# Designing a nanobody against a DUF6916 family protein

The target is a DUF6916 family protein from Sphingorhabdus sp.

Target sequence: MSDSEIPFRPMLLEEFTPLLGRVFSADCEPKAAEISLVEAYPLRENAYANRPPFMLIFHSSPEVFLVEGVYVLRCANWGPDRIAIAPIMAPANGMPGQYYQAVFS

Starting nanobody, numbered sequentially along its chain: QVQLVESGGGLVQAGGSLRLSCGASGTTGGIFRMGWYRQASGKQRELVASIGIFGGTDYADSVKGRFTISRDNAKNTVYLQMNSLKPEDTAVYYCKAGAIRGGSSYDYWGQGTQVTVSS

The two are predicted to dock like this:
Amino acid sequence: MSDSEIPFRPMLLEEFTPLLGRVFSADCEPKAAEISLVEAYPLRENAYANRPPFMLIFHSSPEVFLVEGVYVLRCANWGPDRIAIAPIMAPANGMPGQYYQAVFS
Amino acid sequence: QVQLVESGGGLVQAGGSLRLSCGASGTTGGIFRMGWYRQASGKQRELVASIGIFGGTDYADSVKGRFTISRDNAKNTVYLQMNSLKPEDTAVYYCKAGAIRGGSSYDYWGQGTQVTVSS
Repeated sequence: MSDSEIPFRPMLLEEFTPLLGRVFSADCEPKAAEISLVEAYPLRENAYANRPPFMLIFHSSPEVFLVEGVYVLRCANWGPDRIAIAPIMAPANGMPGQYYQAVFS
Repeated sequence: QVQLVESGGGLVQAGGSLRLSCGASGTTGGIFRMGWYRQASGKQRELVASIGIFGGTDYADSVKGRFTISRDNAKNTVYLQMNSLKPEDTAVYYCKAGAIRGGSSYDYWGQGTQVTVSS
């Protein structure tokens, strides 16, 4: 199935907590980028949500640079699936490299 | 490469409190998550609490509201404040650090510290 044929689907935090520390492949040009899942945690629920909101944070080595967008991600038996990610500022005293968030609300 | 040293275990009466500490030393660059696991006699090792570099926490249901994990990223040290302790919290508590280096994931474990809660 090509990247353009992968449908969006609902996702739950519980899919990702077992994958903490794992390397995901992000399909992009000129070649796939490697990003590691370093945070997965719930966000504050609202009274009307059908899905508990959650946050994922990914990290990459400094030479990997992804712009905000939707990427097809793969990790072992998880995926391929579409996830929207956006670059964020590195935390103070964090690992060197680039950081990205994916918010599910 | 990474050495984890736990402290703060001991004997305490039910309803009491303990604070565990775990410091990481050695090649600590790349540590992205630290936490506590416990193993009671005859049982499998289970997650108690873990915390990431952005402060995201994960707690076992059995300890929610009673235990609090915190982290000093500058010192690569994690703490577990254990309140309202129960006899069923009796276990060896192990510190764990997860690290990423060169695209590979590594787990490091401490030696464990005994926590005993008497009725």

Every structure and binding outcome here is a prediction, with no laboratory measurement behind it.

## The CDR3 and CDR2 loops

The nanobody's Ile100 rests on the target's Gly21, and its Gly103 grazes the target's Val23. What happens with serine in place of Ile100 and arginine in place of Gly103?

Result: The variant is predicted to weaken binding, so the starting nanobody remains the best design so far. No reliable pose emerges. Losing a nonpolar contact or adding a bulky charge could be responsible.

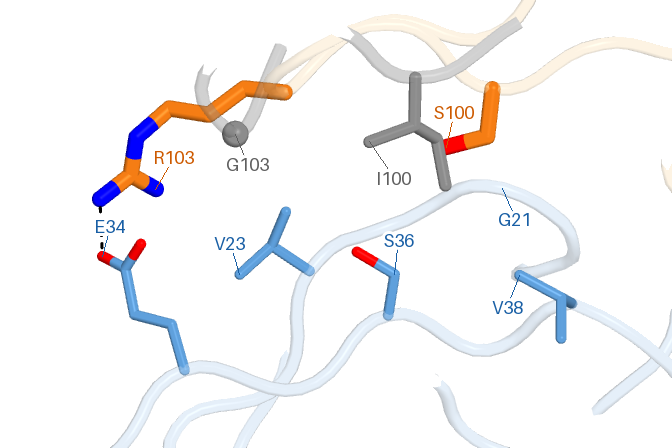
Serine at 100 and arginine at 103 near the target's Gly21 and Val23, with old side chains gray, new ones orange and target residues blue. Dashes in these pictures mark polar contacts in a single prediction; the text follows the consensus of the predictions, so the two can differ.

The nanobody's Phe54 lies against the target's Glu39, Ile57, Ile88, Pro91 and Tyr99, and makes a backbone hydrogen bond to Glu39. How does proline in place of Phe54 fare?

Result: Predicted binding weakens, and the nanobody cannot be placed with confidence. Proline lacks both the aromatic ring and a backbone NH, so packing and hydrogen bonding may both suffer.

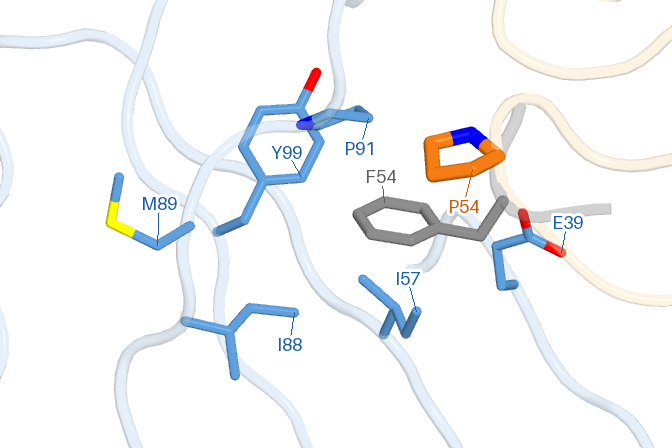
Proline at 54, laid onto the earlier pose near the target's Glu39, Ile57 and Ile88.

What about valine in place of that same Phe54, with valine in place of Gly103, which skims the target's Val23?

Result: Predicted binding is about the same, and neither mutation is kept. Val54 retains the backbone bond and touches the target's Glu39, Ile57 and Pro91, but not Ile88 or Tyr99. Val103 meets the target's Val23 and Ile53 reaches its Gly94, while the nanobody's Arg33 loses a salt bridge to Glu39. Gains and losses may cancel.

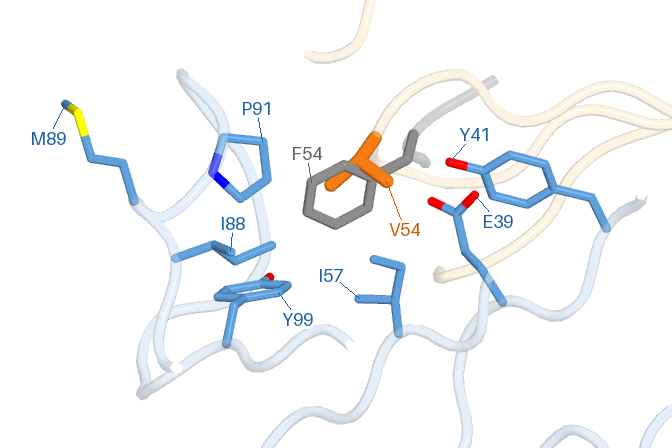
Valine at 54 among the target's Glu39, Ile57, Ile88 and Pro91.

The nanobody's Ile53 makes a backbone hydrogen bond to the target's Glu39 and leans on its Tyr99, while Gly55 brushes Glu39. What follows from glycine in place of Ile53 and proline in place of Gly55?

Result: Together they are predicted to weaken binding, leaving the pose uncertain. Loosening one position and stiffening another may distort CDR2.

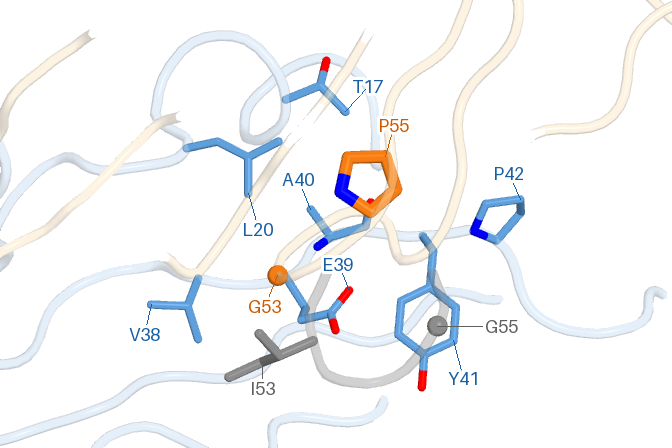
Glycine at 53 and proline at 55, laid onto the earlier pose near the target's Glu39 and Tyr41.

## Glycines and their neighbours in the loops

The nanobody's Gly30, in CDR1, just reaches the target's Met95, and Gly56 skims the target's Glu39 and Tyr41. What do threonine in place of Gly30 and arginine in place of Gly56 do?

Result: Predicted binding hardly moves, and the pair is set aside. Thr30 and Ile53 now touch the target's Met95, and Arg56 lies against its Tyr41. These contacts may be too peripheral to matter.

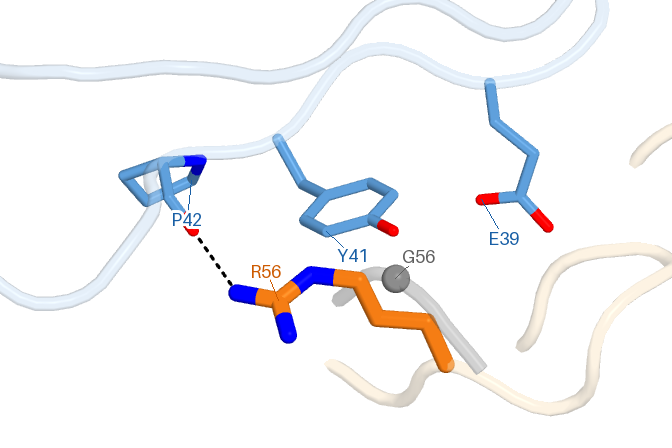
Arginine at 56 beside the target's Glu39, Tyr41 and Pro42.

Phe54 sits in the target's Ile57 and Ile88 patch, with Gly56 near the target's Tyr41. How does the nanobody respond to aspartate in place of Phe54 and phenylalanine in place of Gly56?

Result: This variant is predicted to weaken binding and finds no dependable pose. A negative charge probably suits neither the nonpolar patch nor the target's acidic Glu39, though Phe56 may contribute.

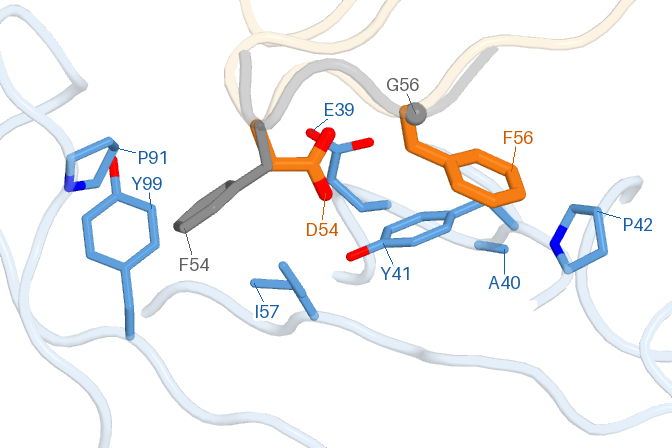
Aspartate at 54 and phenylalanine at 56, laid onto the earlier pose near the target's Glu39, Tyr41 and Ile57.

The nanobody's Phe32 covers the target's Leu20, Gly21, Val38 and Met95. What comes of glycine in place of Phe32, with tyrosine in place of Phe54 in the Ile57 patch?

Result: Weaker binding is predicted, with no clear placement on the target. Glycine may leave CDR1 too flexible, or tyrosine's hydroxyl may fit the patch poorly.

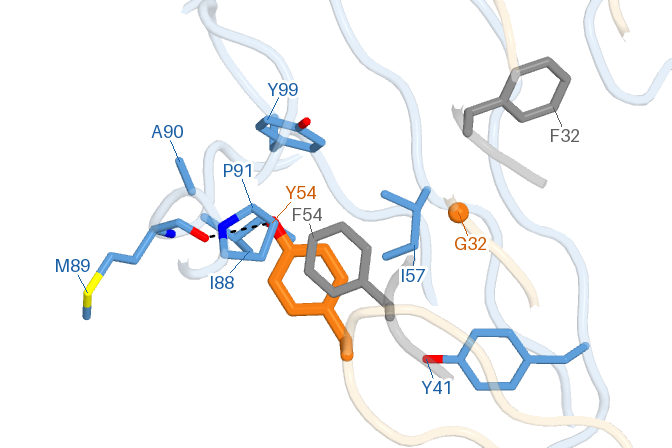
The variant with glycine at 32 and tyrosine at 54, near the target's Ile57, Ile88 and Pro91.

Gly30 makes only glancing contact with the target's Met95. What does leucine in place of Gly30 do alone?

Result: Binding is predicted to stay much the same, so glycine remains. Leu30 touches the target's His59 and Met95, and Phe54 reaches its Ala90. As with threonine, extra contact here seems to add little.

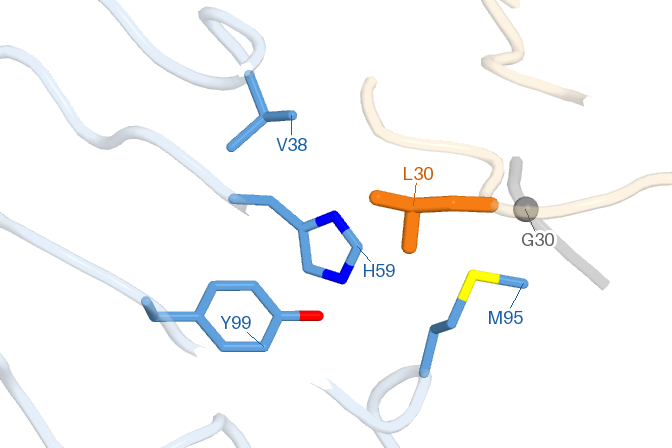
Leucine at 30 near the target's His59 and Met95.

The nanobody's Gly52 grazes the target's Glu39, which Phe54 also contacts. What happens with proline in place of Gly52 and valine in place of Phe54?

Result: The pair is predicted to weaken binding, and the pose becomes unreliable. Valine at 54 was tolerated alongside Val103, so suspicion falls on proline constraining the backbone, though this variant does not isolate it.

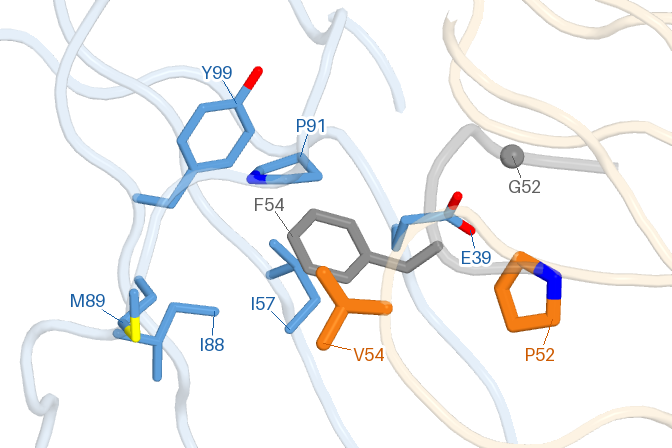
The variant with proline at 52 and valine at 54, near the target's Glu39 and Ile57.

Gly52 offers the target's Glu39 no side chain, and Ser105, in CDR3, only brushes the target's Gly21. What about tryptophan in place of Gly52 and isoleucine in place of Ser105?

Result: This variant is predicted to strengthen binding and becomes the best design so far. Trp52 spreads over the target's Leu20, Glu39, Ala40 and Tyr41, Ile105 meets Leu20, and Ile53 settles against Glu39. In the framework, Asn73 touches the target's Ala92, and Ala74 gains a backbone hydrogen bond to its Asn93. Phe32 leaves the target's Val38, and Arg33 loses its salt bridge. Burying more nonpolar surface probably outweighs those losses, though the credit cannot be divided between the mutations.

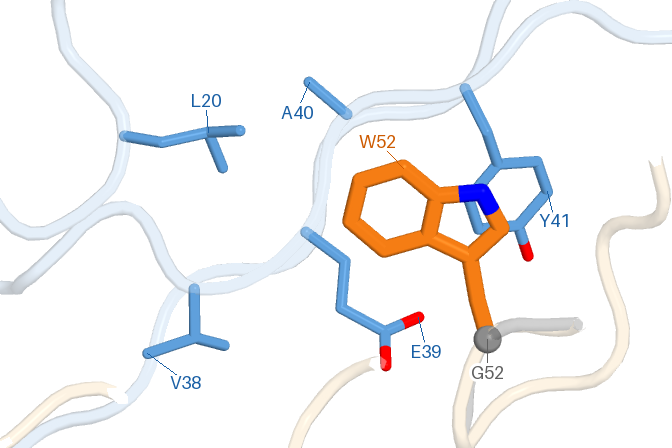
Tryptophan at 52 by the target's Leu20, Glu39, Ala40 and Tyr41, with the old nanobody laid onto the new pose.

In this design, the nanobody's Gly29 has no lasting contact with the target. What does isoleucine in place of Gly29 change?

Result: Predicted binding weakens, so Gly29 stays. Ile29 finds no stable contact either. The nanobody's Ile31, Phe54 and Asp58 gain contacts with the target's Asn93, Tyr41 and Pro42, respectively, but the framework loses its hold on Ala92 and Asn93. A reshaped CDR1 may shift the whole nanobody.

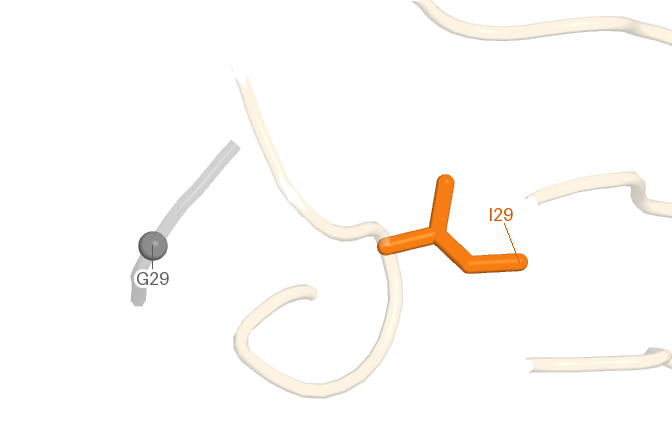
Isoleucine at 29, with the old nanobody laid onto the new pose and no target residue close enough to draw.

## Around the target's Glu39 and Tyr41

Phe54 still occupies its patch, now with backbone hydrogen bonds to the target's Glu39 and Tyr41. How does tryptophan in place of Phe54 fare?

Result: It is predicted to weaken binding sharply, and no convincing pose is found. The larger ring system probably overfills the space.

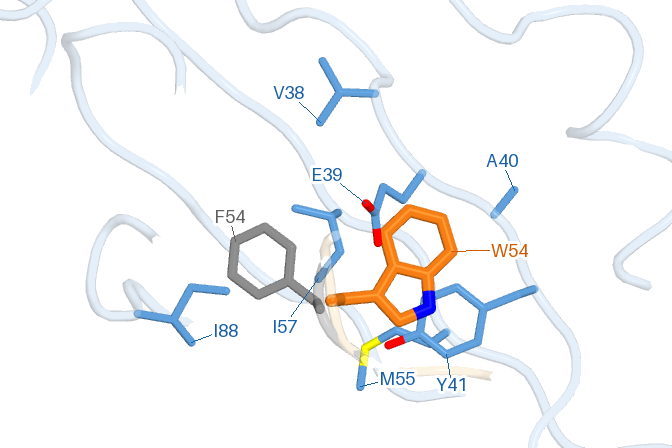
Tryptophan at 54, laid onto the earlier pose near the target's Glu39, Tyr41, Ile57 and Ile88.

Ile53 presses on the target's Glu39 and Pro91 and bonds to Glu39 through the backbone, while the nanobody's Asp58 has no persistent contact. What follows from alanine in place of Ile53 and glutamate in place of Asp58?

Result: The pair is predicted to strengthen binding greatly, giving a new best design so far. Ala53 keeps the backbone bond but sheds the packing, and the longer Glu58 reaches the target's Pro42. Alanine may relieve crowding without glycine's flexibility, but either mutation could supply the gain.

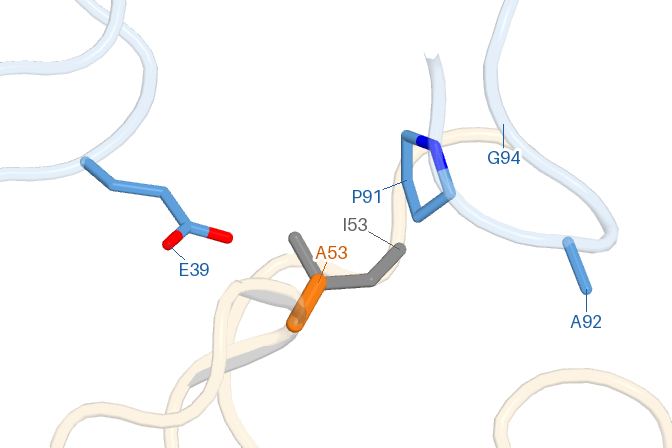
Alanine at 53 near the target's Glu39, Pro91 and Ala92.

The nanobody's Gly55 now lies just within reach of the target's Tyr41. What happens with arginine in place of Gly55?

Result: Much weaker binding is predicted, with no trustworthy pose. This turn may need glycine's small size or backbone freedom, which would also fit the earlier proline variant.

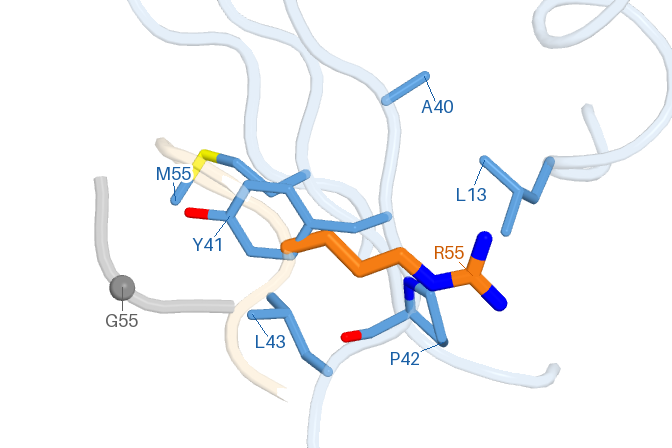
Arginine at 55, laid onto the earlier pose near the target's Ala40, Tyr41 and Pro42.

Phe32 now rests on the target's Leu20, and Phe54 remains against its Ile57 and Ile88. What do arginine in place of Phe32 and histidine in place of Phe54 do?

Result: They are predicted to weaken binding substantially. Arg32 touches the target's Val38 and Glu39. His54 keeps the packing and adds hydrogen bonds to the target's Glu39 and Met89 backbone, but Ala53 loses its bond to Glu39. Burying polar groups may cost more than the new bonds repay.

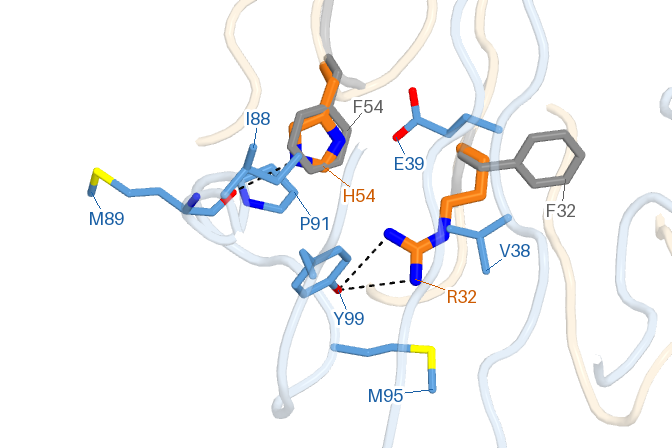
Arginine at 32 and histidine at 54 near the target's Val38, Glu39 and Met89.

Gly30 still skims the target's Met95, and Phe54 fills the same patch. What about asparagine in place of Gly30 and methionine in place of Phe54?

Result: The variant is predicted to weaken binding. Asn30 lies against the target's Met95, while Met54 keeps phenylalanine's contacts and adds packing on the target's Tyr41. The contacts do not explain the decline. Since other mutations at 30 were neutral, methionine's flexibility is a plausible cause.

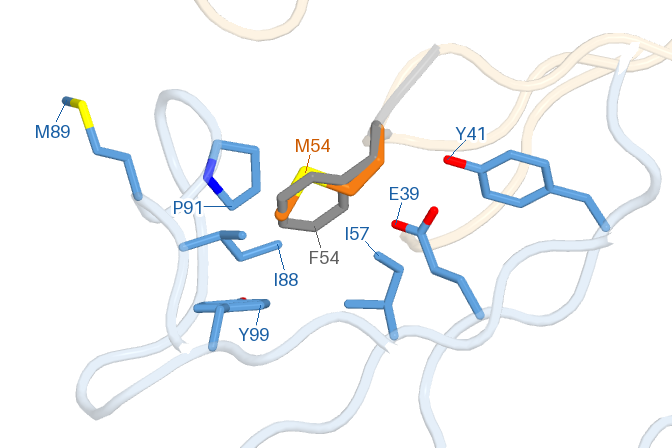
Methionine at 54 among the target's Tyr41, Ile57, Ile88 and Tyr99.

With Phe32 leaning on the target's Leu20, what does valine in place of Phe32 do?

Result: This mutation is predicted to strengthen binding and is kept. Val32 only grazes the target's Val38 and Glu39, so added contact is not the explanation. A compact nonpolar side chain may leave room for Trp52 and Ile105 around the target's Leu20.

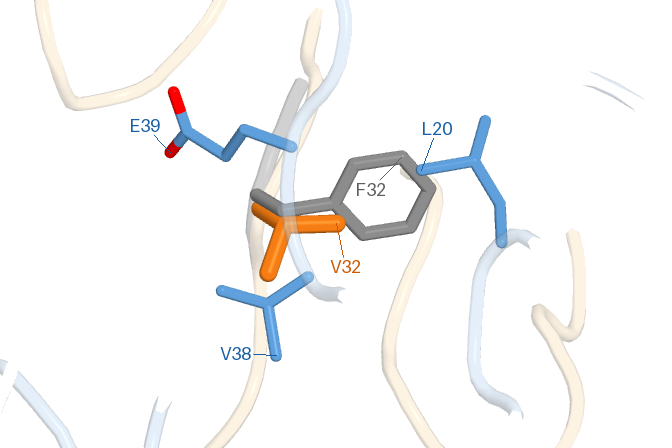
Valine at 32 near the target's Leu20, Val38 and Glu39.

## What this target wants

The best design overall carries Val32, Trp52, Ala53, Glu58 and Ile105. It is predicted to bind far more strongly than the starting nanobody, with a confidently modelled interface.

Final sequence: QVQLVESGGGLVQAGGSLRLSCGASGTTGGIVRMGWYRQASGKQRELVASIWAFGGTEYADSVKGRFTISRDNAKNTVYLQMNSLKPEDTAVYYCKAGAIRGGSIYDYWGQGTQVTVSS

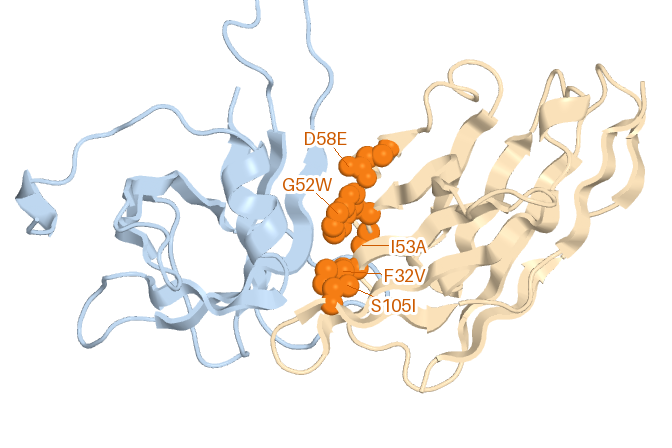
The final complex, with the target pale blue, the nanobody pale orange and the side chains that differ from the start as orange spheres.

The predictions favor an interface centred on the nanobody's CDR2: a broad aromatic at 52 over the target's Leu20 and Glu39 to Tyr41, alanine at 53, phenylalanine at 54 against the target's Ile57, Ile88, Pro91 and Tyr99, and glycine at 55. Backbone hydrogen bonds from this loop to the target's Glu39 and Tyr41 appear more important than Arg33's salt bridge.

Around that core, they favor a small nonpolar residue at 32, isoleucines at 100 and 105 against the target's Val38 and Leu20, and framework Asn73 and Ala74 beside its Ala92 and Asn93. Glu58 belongs to the favored design, though its own contribution is unresolved.

The predictions argue against proline at 52, 54 or 55, bulk at 29 or 55, and an oversized ring at 54. Polar or charged residues at 54 also fare poorly, although each is tested with another mutation. Extra contact at 30 or 56 brings no predicted gain.